A tyrosine near the end of a helix lay at the center of the site, with a glycine and a tryptophan in the loop just beyond it. It belonged to a helix-turn-helix domain protein from Treponema, the target of a 115-residue nanobody. All structures and effects on binding described here were computed, and none was measured.

Target sequence: MEKLKIIVGDNIRRLRREYGWTQAYVAENLGVTAPFLTMIESGQRGMSLDLIEKLSELFDVPAASFFVQYSDTSAGVSRQELAALKKRLTLKMIKVIEETLSETNT

Starting nanobody: QVQLVESGGGLVQAGGSLRLSCAASGFTFSRHIMAWYRQAPGKEREWVAAIKPDGDRTKYADSVKGRFTISRDNAKNTVYLQMNSLKPEDTAVYYCYVYDGREYWGQGTQVTVSA

Predicted complex (target, then binder):
């Protein structure tokens, strides 16, 4: 799903910037190329659950964090409102992932 | 407005210790990851350590693990870098870093380790 790739890519870029790391540094830690990471961050390419797990360990965040949309406000939405939305989206996205994985395994 | 002011740098002999401080203001310090970077002459700036808001979760570059300790005091809006067993290779300008919608850097503090 293209929308999900954009959400995951945005979160990876945000978390990387919170540490101040370059794309090259993160790519090296994942065992991938820097251009591949660039495509992931831009939402042009998906990634395996194995790579998501590696990112979870690298950033020290739950894997579910990558599936919650996070953005600075552009319409005046407060940080408190964004945090509440993050919680709601996390639960909805876990449900979608579980349903998708179940269908693939049936 | 975000401000980061490093202090505690200086000249020290190899094997010695220094403690760097970074006084922060202009953002909610207790909610941000804080990091230290360093830049040696003629080299690119490199990441050294980071600490999450809770103070318990820390990360270190391989070159400093076991020698450097990052810590924070959220009541004082200050992040520290305790540098032990210093080597000449640790000679650099050390920068405090935070991301709050954009990247912010301190002016840096010089650490010089003589052989």
């Amino acid at each position: 799903m293209e929308k999900l790739k954009i959400i995951v890519g945005d979160n990876i870029r945000r978390l990387r910037r919170e540490y101040g790391w370059t794309q090259a540094y993160v790519a090296e830690n994942l065992g991938v190329t820097a251009p591949f990471l660039t495509m992931i961050e831009s939402g042009q390419r998906g990634m395996s659950l194995d790579l998501i797990e590696k990112l979870s360990e690298l950033f020290d965040v739950p894997a579910a964090s990558f599936f919650v949309q996070y953005s600075d406000t552009s319409a005046g939405v407060s940080r408190q409102e964004l945090a509440a939305l993050k919680k709601r989206l996390t639960l909805k996205m876990i449900k979608v992932i579980e349903e998708t994985l179940s269908e693939t395994n049936t | 407005q975000v401000q980061l002011v490093e202090s505690g740098g200086g000249l020290v002999q190899a094997g010695g210790s220094l403690r760097l401080s970074c006084a922060a203001s202009g953002f909610t310090f207790s909610r941000h990851i804080m990091a230290w970077y360093r830049q040696a002459p003629g080299k690119e700036r490199e990441w050294v350590a980071a600490i999450k808001p809770d103070g318990d979760r820390t990360k270190y570059a391989d070159s400093v693990k076991g020698r450097f300790t990052i810590s924070r005091d959220n009541a004082k809006n200050t992040v520290y870098l305790q540098m032990n067993s210093l080597k000449p290779e640790d000679t650099a300008v050390y920068y405090c870093y935070v991301y709050d919608g954009r990247e912010y850097w301190g002016q840096g503090t010089q650490v010089t380790v003589s052989a």

Residues were numbered sequentially along each chain, without an antibody numbering scheme, which made the central tyrosine target Y19. In the starting model, binder I33 in CDR1, A50 and K59 in CDR2, and Y97 in CDR3 surrounded it. From the framework, binder Y37 hydrogen-bonded to the backbone of target Y19 and G20, while binder W47 rested against target W21 and Y25. CDR2 also reached the target stretch from L58 to D60, and CDR3 covered target R17 and E18. Salt bridges joined binder R57 to target D60 and binder D100 to target R79. Each design was made from the best sequence so far, called the parent sequence, and compared with it.

The first design, Y97E+Y99N, replaced two CDR3 tyrosines. Binder Y97 had lain against target Y19 and G20 and hydrogen-bonded to the backbone of target R17, while binder Y99 had rested on target R17 and E18. The pair was predicted to impair binding severely. The nanobody could not be placed reliably on the target, so no new contacts could be read. Exchanging broad rings for smaller polar groups probably removed much of the packing, although the share of each replacement was unknown.

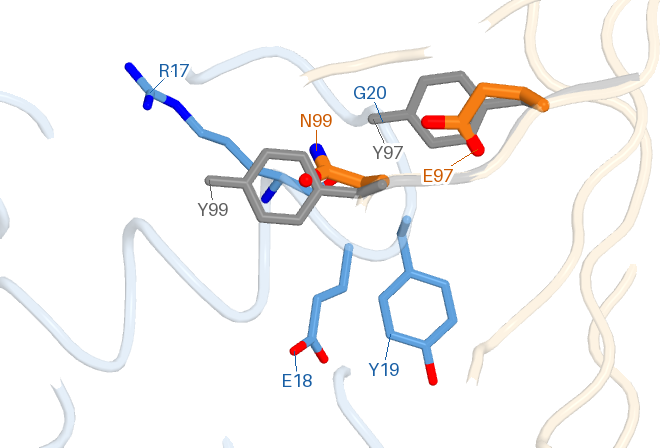
Y97E+Y99N is laid onto the parent pose near target R17, E18, Y19 and G20, with old side chains in gray, new ones in orange and target residues in blue. Dashes in these pictures mark polar contacts in a single prediction; some don't hold up in repeat predictions, and the text doesn't count them.

The next design made Y99N alone, changing the ring that had covered target R17 and E18. It was expected to be a weaker binder, though the loss was smaller than with the pair. Its position on the target was also uncertain. Arginine and glutamate carry their charges on nonpolar stems that can support an aromatic ring, and asparagine was probably too small to cover them. The comparison also suggested that Y97E had added a cost of its own.

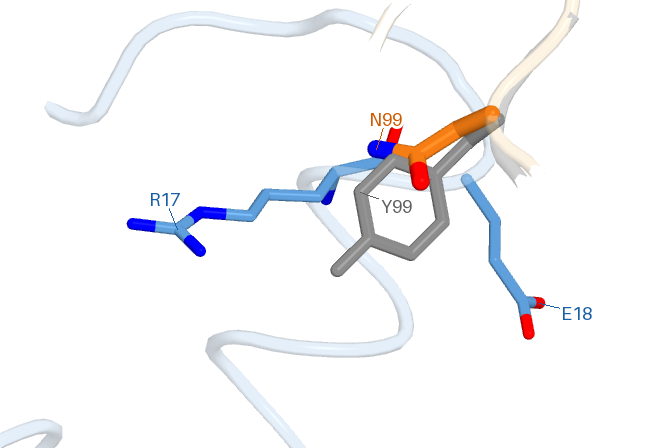
Y99N is shown on the parent pose beside target R17 and E18.

K52Y+K59Y altered two lysines in CDR2. Binder K52 had touched target D60 and hydrogen-bonded to the backbone of target F59 and D60. Binder K59 had stretched along target Y19 and W21 and bonded to the backbone of target L58. Predicted affinity was much lower, and no dependable arrangement of the complex emerged. A lysine offers backbone carbonyls a charged donor on a flexible arm, which a rigid tyrosine may have been unable to imitate at one or both positions.

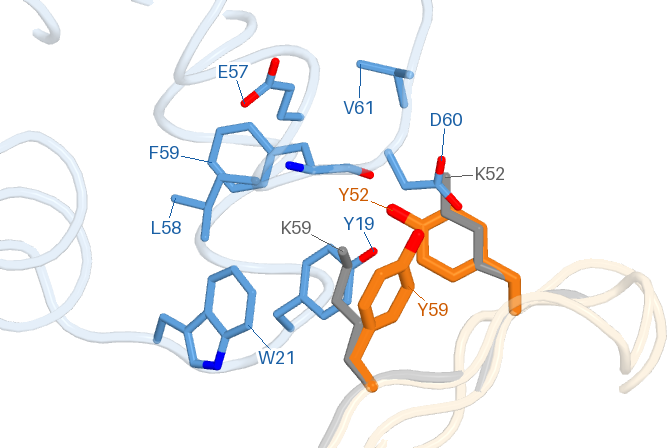
K52Y+K59Y is overlaid on the parent pose, with target Y19, W21 and E57 through V61.

In I33A+D54S, binder I33 had leaned on target Y19, whereas binder D54 had made no lasting contact with the target. The modelled interface deteriorated sharply, leaving the new contacts undefined. Trimming isoleucine to a methyl group could have opened a gap beside target Y19. However, aspartate often helps to shape a turn, so an effect of D54S on CDR2 could not be excluded.

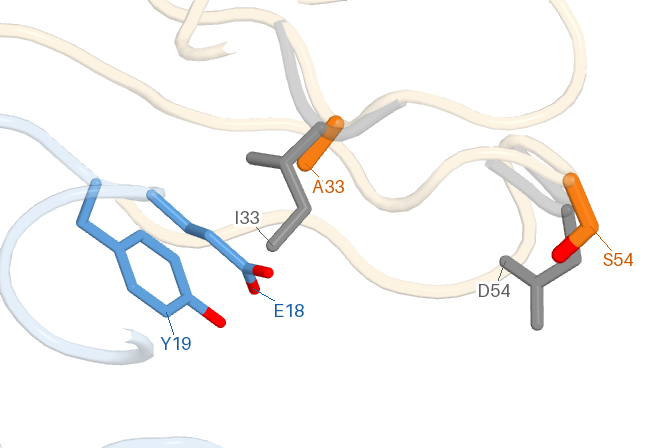
I33A+D54S is placed on the parent pose, with target E18 and Y19 drawn.

Y97W+Y99F exchanged the CDR3 tyrosines, which together had spanned target R17 through G20, for other aromatic residues. These replacements were expected to hurt greatly, and the model gave no trustworthy binding orientation. Aromatic character alone was apparently insufficient. Tryptophan is bulkier than tyrosine and holds its hydrogen-bond donor in a different place, so it may have fitted poorly against target G20 and missed the backbone of target R17. The loss of the hydroxyl at binder position 99 could also have contributed.

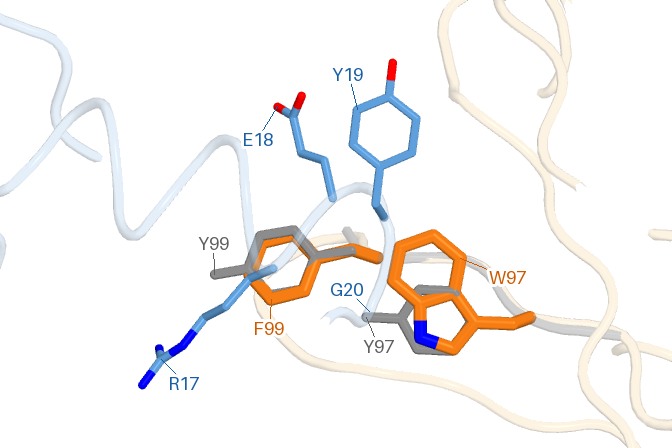
Y97W+Y99F is superimposed on the parent pose next to target R17, E18, Y19 and G20.

K52G removed the binder side chain that had reached the backbone of target F59 and D60. Predicted affinity fell, and the placement of the nanobody became unreliable. Glycine has nothing with which to make those side-chain hydrogen bonds, and it also lets a loop move more freely. Either property could have accounted for the loss.

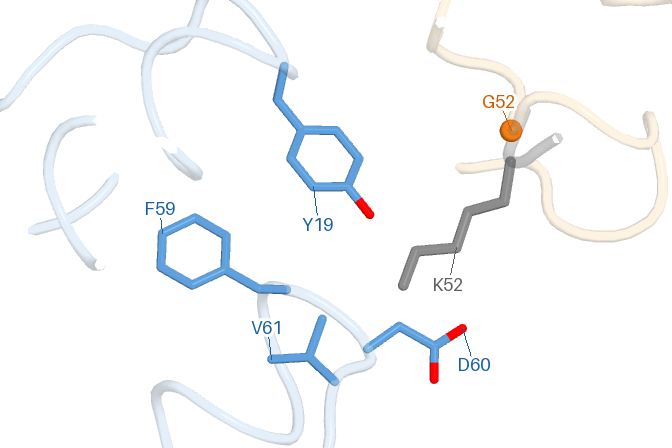
K52G is seen with target Y19, F59, D60 and V61.

I33N+K52N put asparagine in place of both the isoleucine beside target Y19 and the lysine bonded to the backbone of target F59 and D60. This design was expected to be a weaker binder than the parent sequence. Its contacts could not be assigned, but a short amide plausibly offered less nonpolar surface at binder position 33 and less reach at 52. Nothing in the contacts explained why the predicted loss was milder than for I33A+D54S.

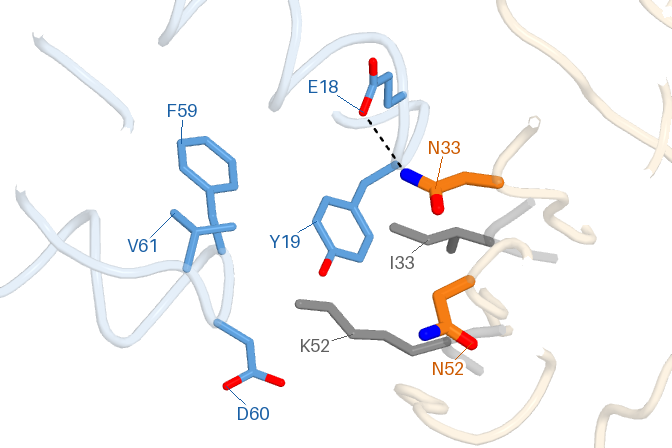
I33N+K52N appears alongside target E18, Y19, F59, D60 and V61.

Y97V changed only the binder tyrosine that had covered target Y19 and G20 and bonded to the backbone of target R17. It was predicted to impair binding heavily, with no well-defined complex to inspect. Valine is hydrophobic, but it is short and its side chain cannot form a hydrogen bond. A glycine such as target G20 leaves the backbone exposed, and a flat ring with a hydroxyl at its tip probably suited that surface much better.

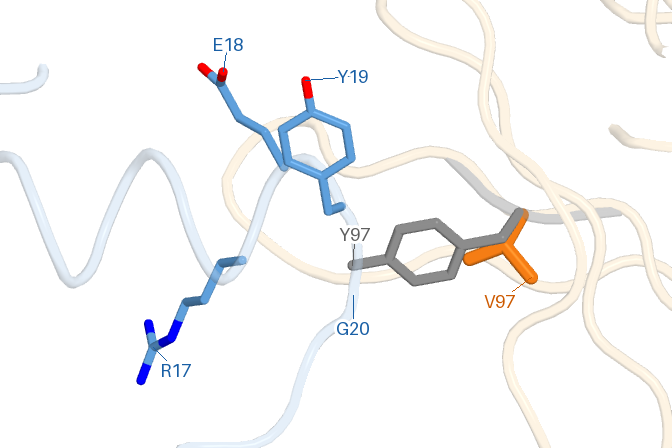
Y97V is set on the parent pose, facing target R17, E18, Y19 and G20.

K59A shortened the binder lysine that had run past target Y19 and W21 to the backbone of target L58. The modelled interface deteriorated badly, and the nanobody had no clear position. The lysine had probably done two jobs, with its carbon chain packing against the aromatic rings and its amino group donating a hydrogen bond. Alanine would have been too short for either. No replacement had been kept up to this point, so the starting nanobody remained the parent sequence.

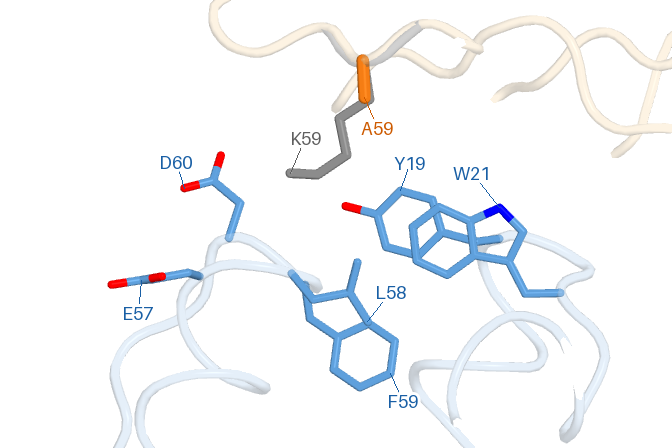
K59A is laid over the parent pose near target Y19, W21 and E57 through D60.

R31D reversed the charge of a CDR1 residue that had formed no persistent contact with the target. It was predicted to improve binding and was carried into the parent sequence. Binder D31 made no persistent contact either, so direct interactions did not explain the gain. A longer-range electrostatic effect or a shift in the preferred shape of CDR1 was possible, but neither was established.

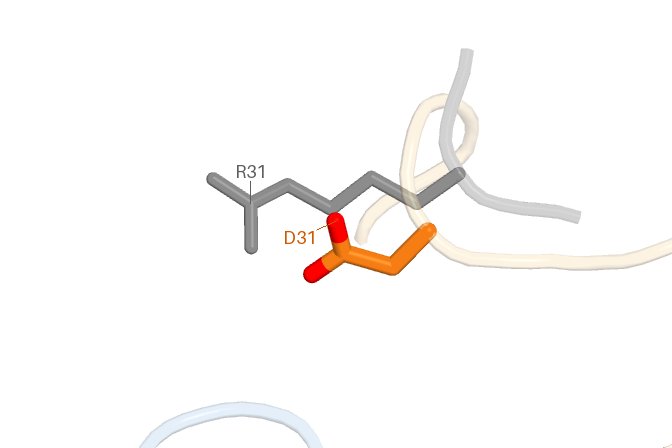
R31D is shown in close-up, with no target residue near enough to be drawn.

On this new parent sequence, K59W put an indole ring where the lysine had contacted target Y19, W21 and the backbone of L58. Predicted affinity dropped steeply, and the geometry of the complex was left in doubt. Aromatic neighbors on the target did not guarantee room for another ring. Taken together with K59A, the result suggested that the position called for a long, slender side chain ending in a hydrogen-bond donor.

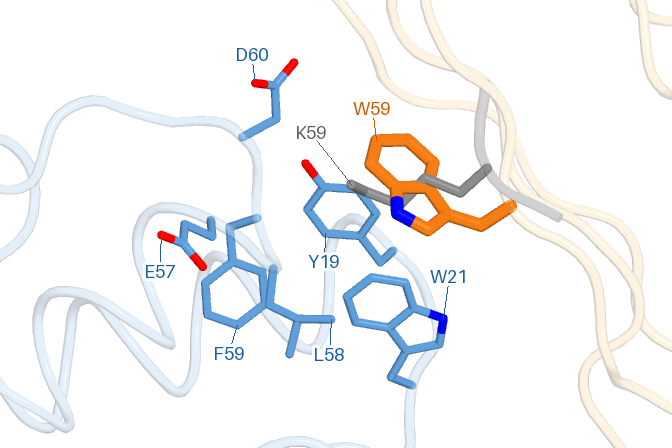
K59W is drawn with target Y19, W21 and E57 through D60.

Y97N offered a small amide in place of the ring that had lain over target Y19 and G20 and bonded to the backbone of target R17. The design was expected to be a far weaker binder, and it yielded no contacts that could be trusted. Asparagine can donate a hydrogen bond, but it probably could neither reach as far as the tyrosine hydroxyl nor cover the same surface. Shorter side chains had now fared poorly here whether they were polar or nonpolar.

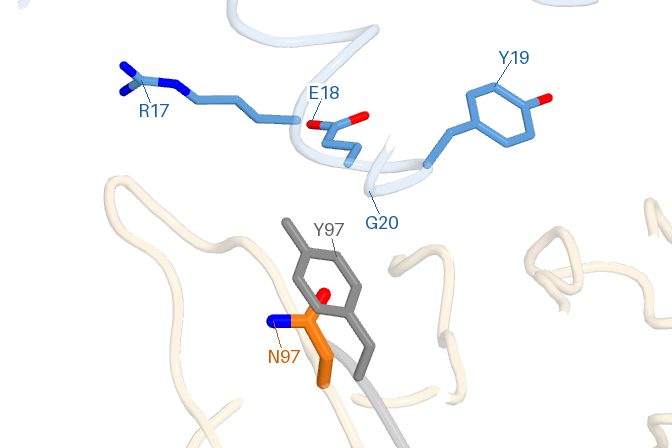
Y97N is viewed beside target R17, E18, Y19 and G20.

G101D added an acidic side chain to CDR3, at a glycine that had only grazed target R79. Predicted affinity was essentially unchanged, and the parent sequence kept its glycine. Binder D101 found no stable partner on the target. Placing an acid in the neighborhood of an arginine was thus not enough to create a salt bridge in the model.

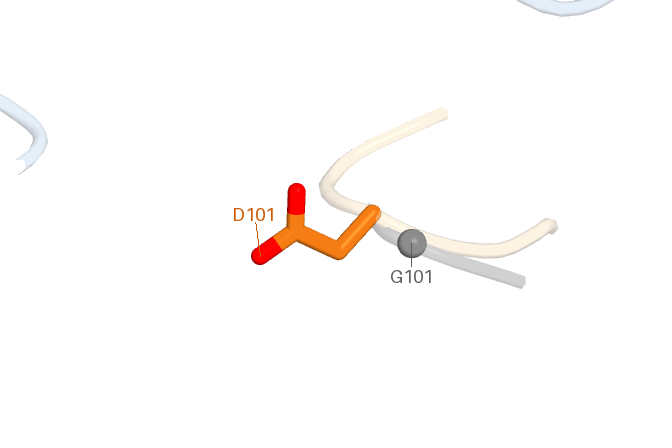
G101D is pictured without target residues, since none lay close enough to include.

A50F enlarged the CDR2 alanine whose methyl group had sat against target Y19. This replacement was expected to hurt severely, and the nanobody could no longer be positioned with confidence. Because alanine already reached the target tyrosine, a phenyl ring probably had no room and competed for the space that the tyrosine occupied.

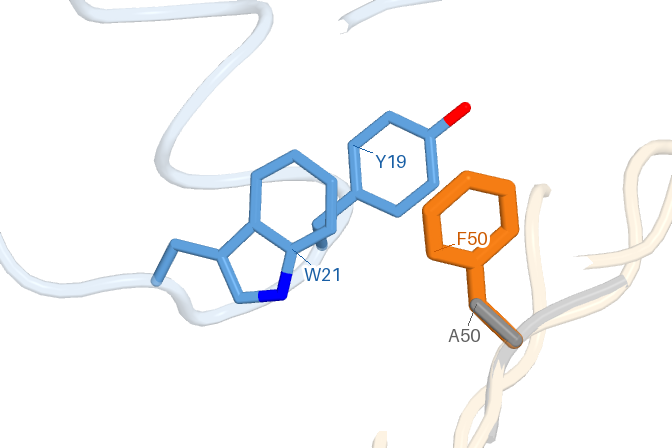
A50F is mapped onto the parent pose beside target Y19 and W21.

I33F enlarged the CDR1 isoleucine, which in the current parent model had touched target E18 as well as Y19. The modelled interface improved, and I33F joined R31D in the parent sequence. Binder F33 lay against the same target residues, perhaps covering them more fully with its broad ring. That reading agreed with the predicted losses in the paired designs carrying alanine or asparagine here.

Hydrogen bonds also shifted elsewhere. Binder W47 gained a bond to the backbone of target Y19, while binder Y37 lost its bonds to the backbone of target Y19 and W21, and binder K52 lost its bond to the backbone of target F59. The gain may therefore have involved a resettling of the interface as well as local packing.

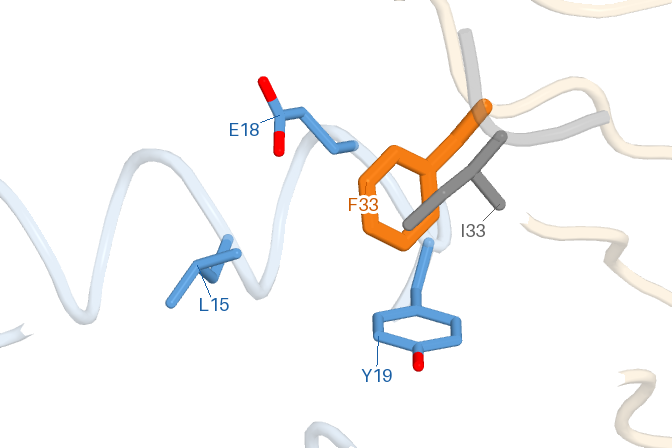
I33F is displayed with target L15, E18 and Y19.

Y99T replaced the binder tyrosine that by then extended across target R14, R17 and E18. It was predicted to impair binding greatly, and no reliable set of contacts remained. Threonine retained a hydroxyl but lacked the ring, so, as with Y99N, lost coverage of the helix surface was the likely cause. The penalty was larger than for asparagine, although the two replacements had been made in different parent sequences.

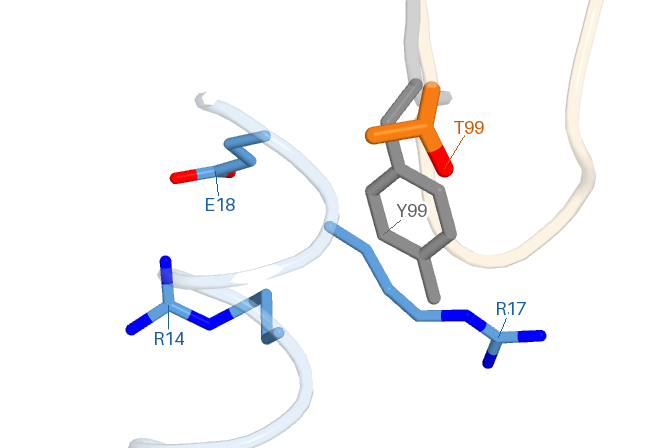
Y99T is overlaid on the parent pose next to target R14, R17 and E18.

K52R+D56I changed two CDR2 residues. Binder K52 had still been hydrogen-bonded to the backbone of target D60, while binder D56 had lacked any consistent target contact. The design was expected to be a stronger binder, and both replacements were kept. Binder R52 bonded to the backbone of target F59 and D60, and it also pressed against target Y19 and hydrogen-bonded to it. Binder I56 made no consistent contact, and the salt bridge between binder R57 and target D60 was lost.

The flat guanidinium group of arginine can donate hydrogen bonds in several directions, which plausibly let it link the central tyrosine to the neighboring backbone. Since neither replacement was tried alone, the gain could be credited only to the pair.

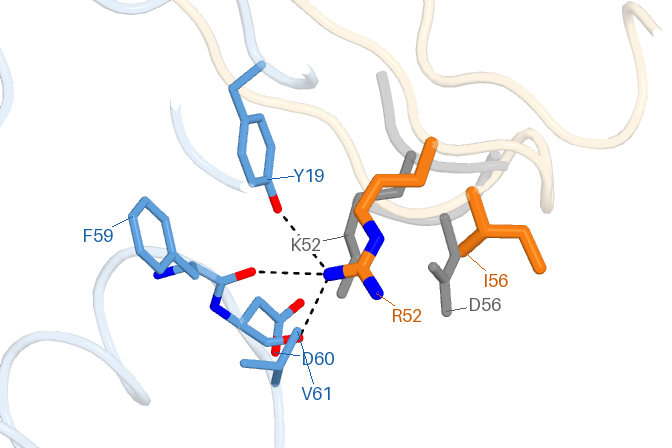
K52R+D56I is shown with target Y19, F59, D60 and V61.

The best design overall was R31D+I33F+K52R+D56I. Its predicted affinity was much higher than that of the starting nanobody, and its interface was modelled with confidence. In that model binder E103 formed a salt bridge with target R17, and the starting bridge between binder D100 and target R79 no longer appeared.

Final nanobody: QVQLVESGGGLVQAGGSLRLSCAASGFTFSDHFMAWYRQAPGKEREWVAAIRPDGIRTKYADSVKGRFTISRDNAKNTVYLQMNSLKPEDTAVYYCYVYDGREYWGQGTQVTVSA

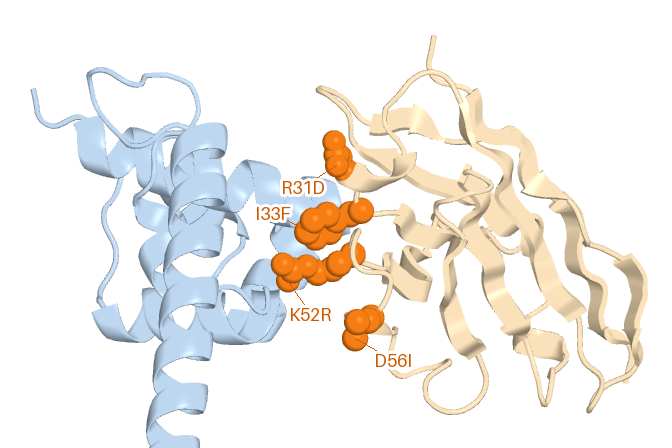
The whole final complex is shown with the target in pale blue, the binder in pale orange and the side chains that differ from the start as orange spheres.

For this target, the predictions favored a binder that enclosed target Y19 and hydrogen-bonded to the exposed backbone on either side of it. Around that tyrosine, they favored a large hydrophobic ring at binder position 33, a small side chain at 50 and a slender lysine at 59. Binder position 52 suited a long, positively charged donor, with arginine doing best in the company of D56I. Tyrosines at binder positions 97 and 99 covered target R17, E18 and G20. Framework Y37 and W47 held the target loop at G20 and W21, although neither was ever varied, and aspartate was preferred to arginine at binder position 31 for no evident structural reason.

The predictions argued against shrinking either CDR3 tyrosine, exchanging both for other aromatics, crowding binder position 50, stripping the side chain from 52, or making 59 either short or bulky. Added bulk at the interface was favored only where there appeared to be room for it, as the same phenylalanine was expected to help at binder position 33 and to hurt severely at 50.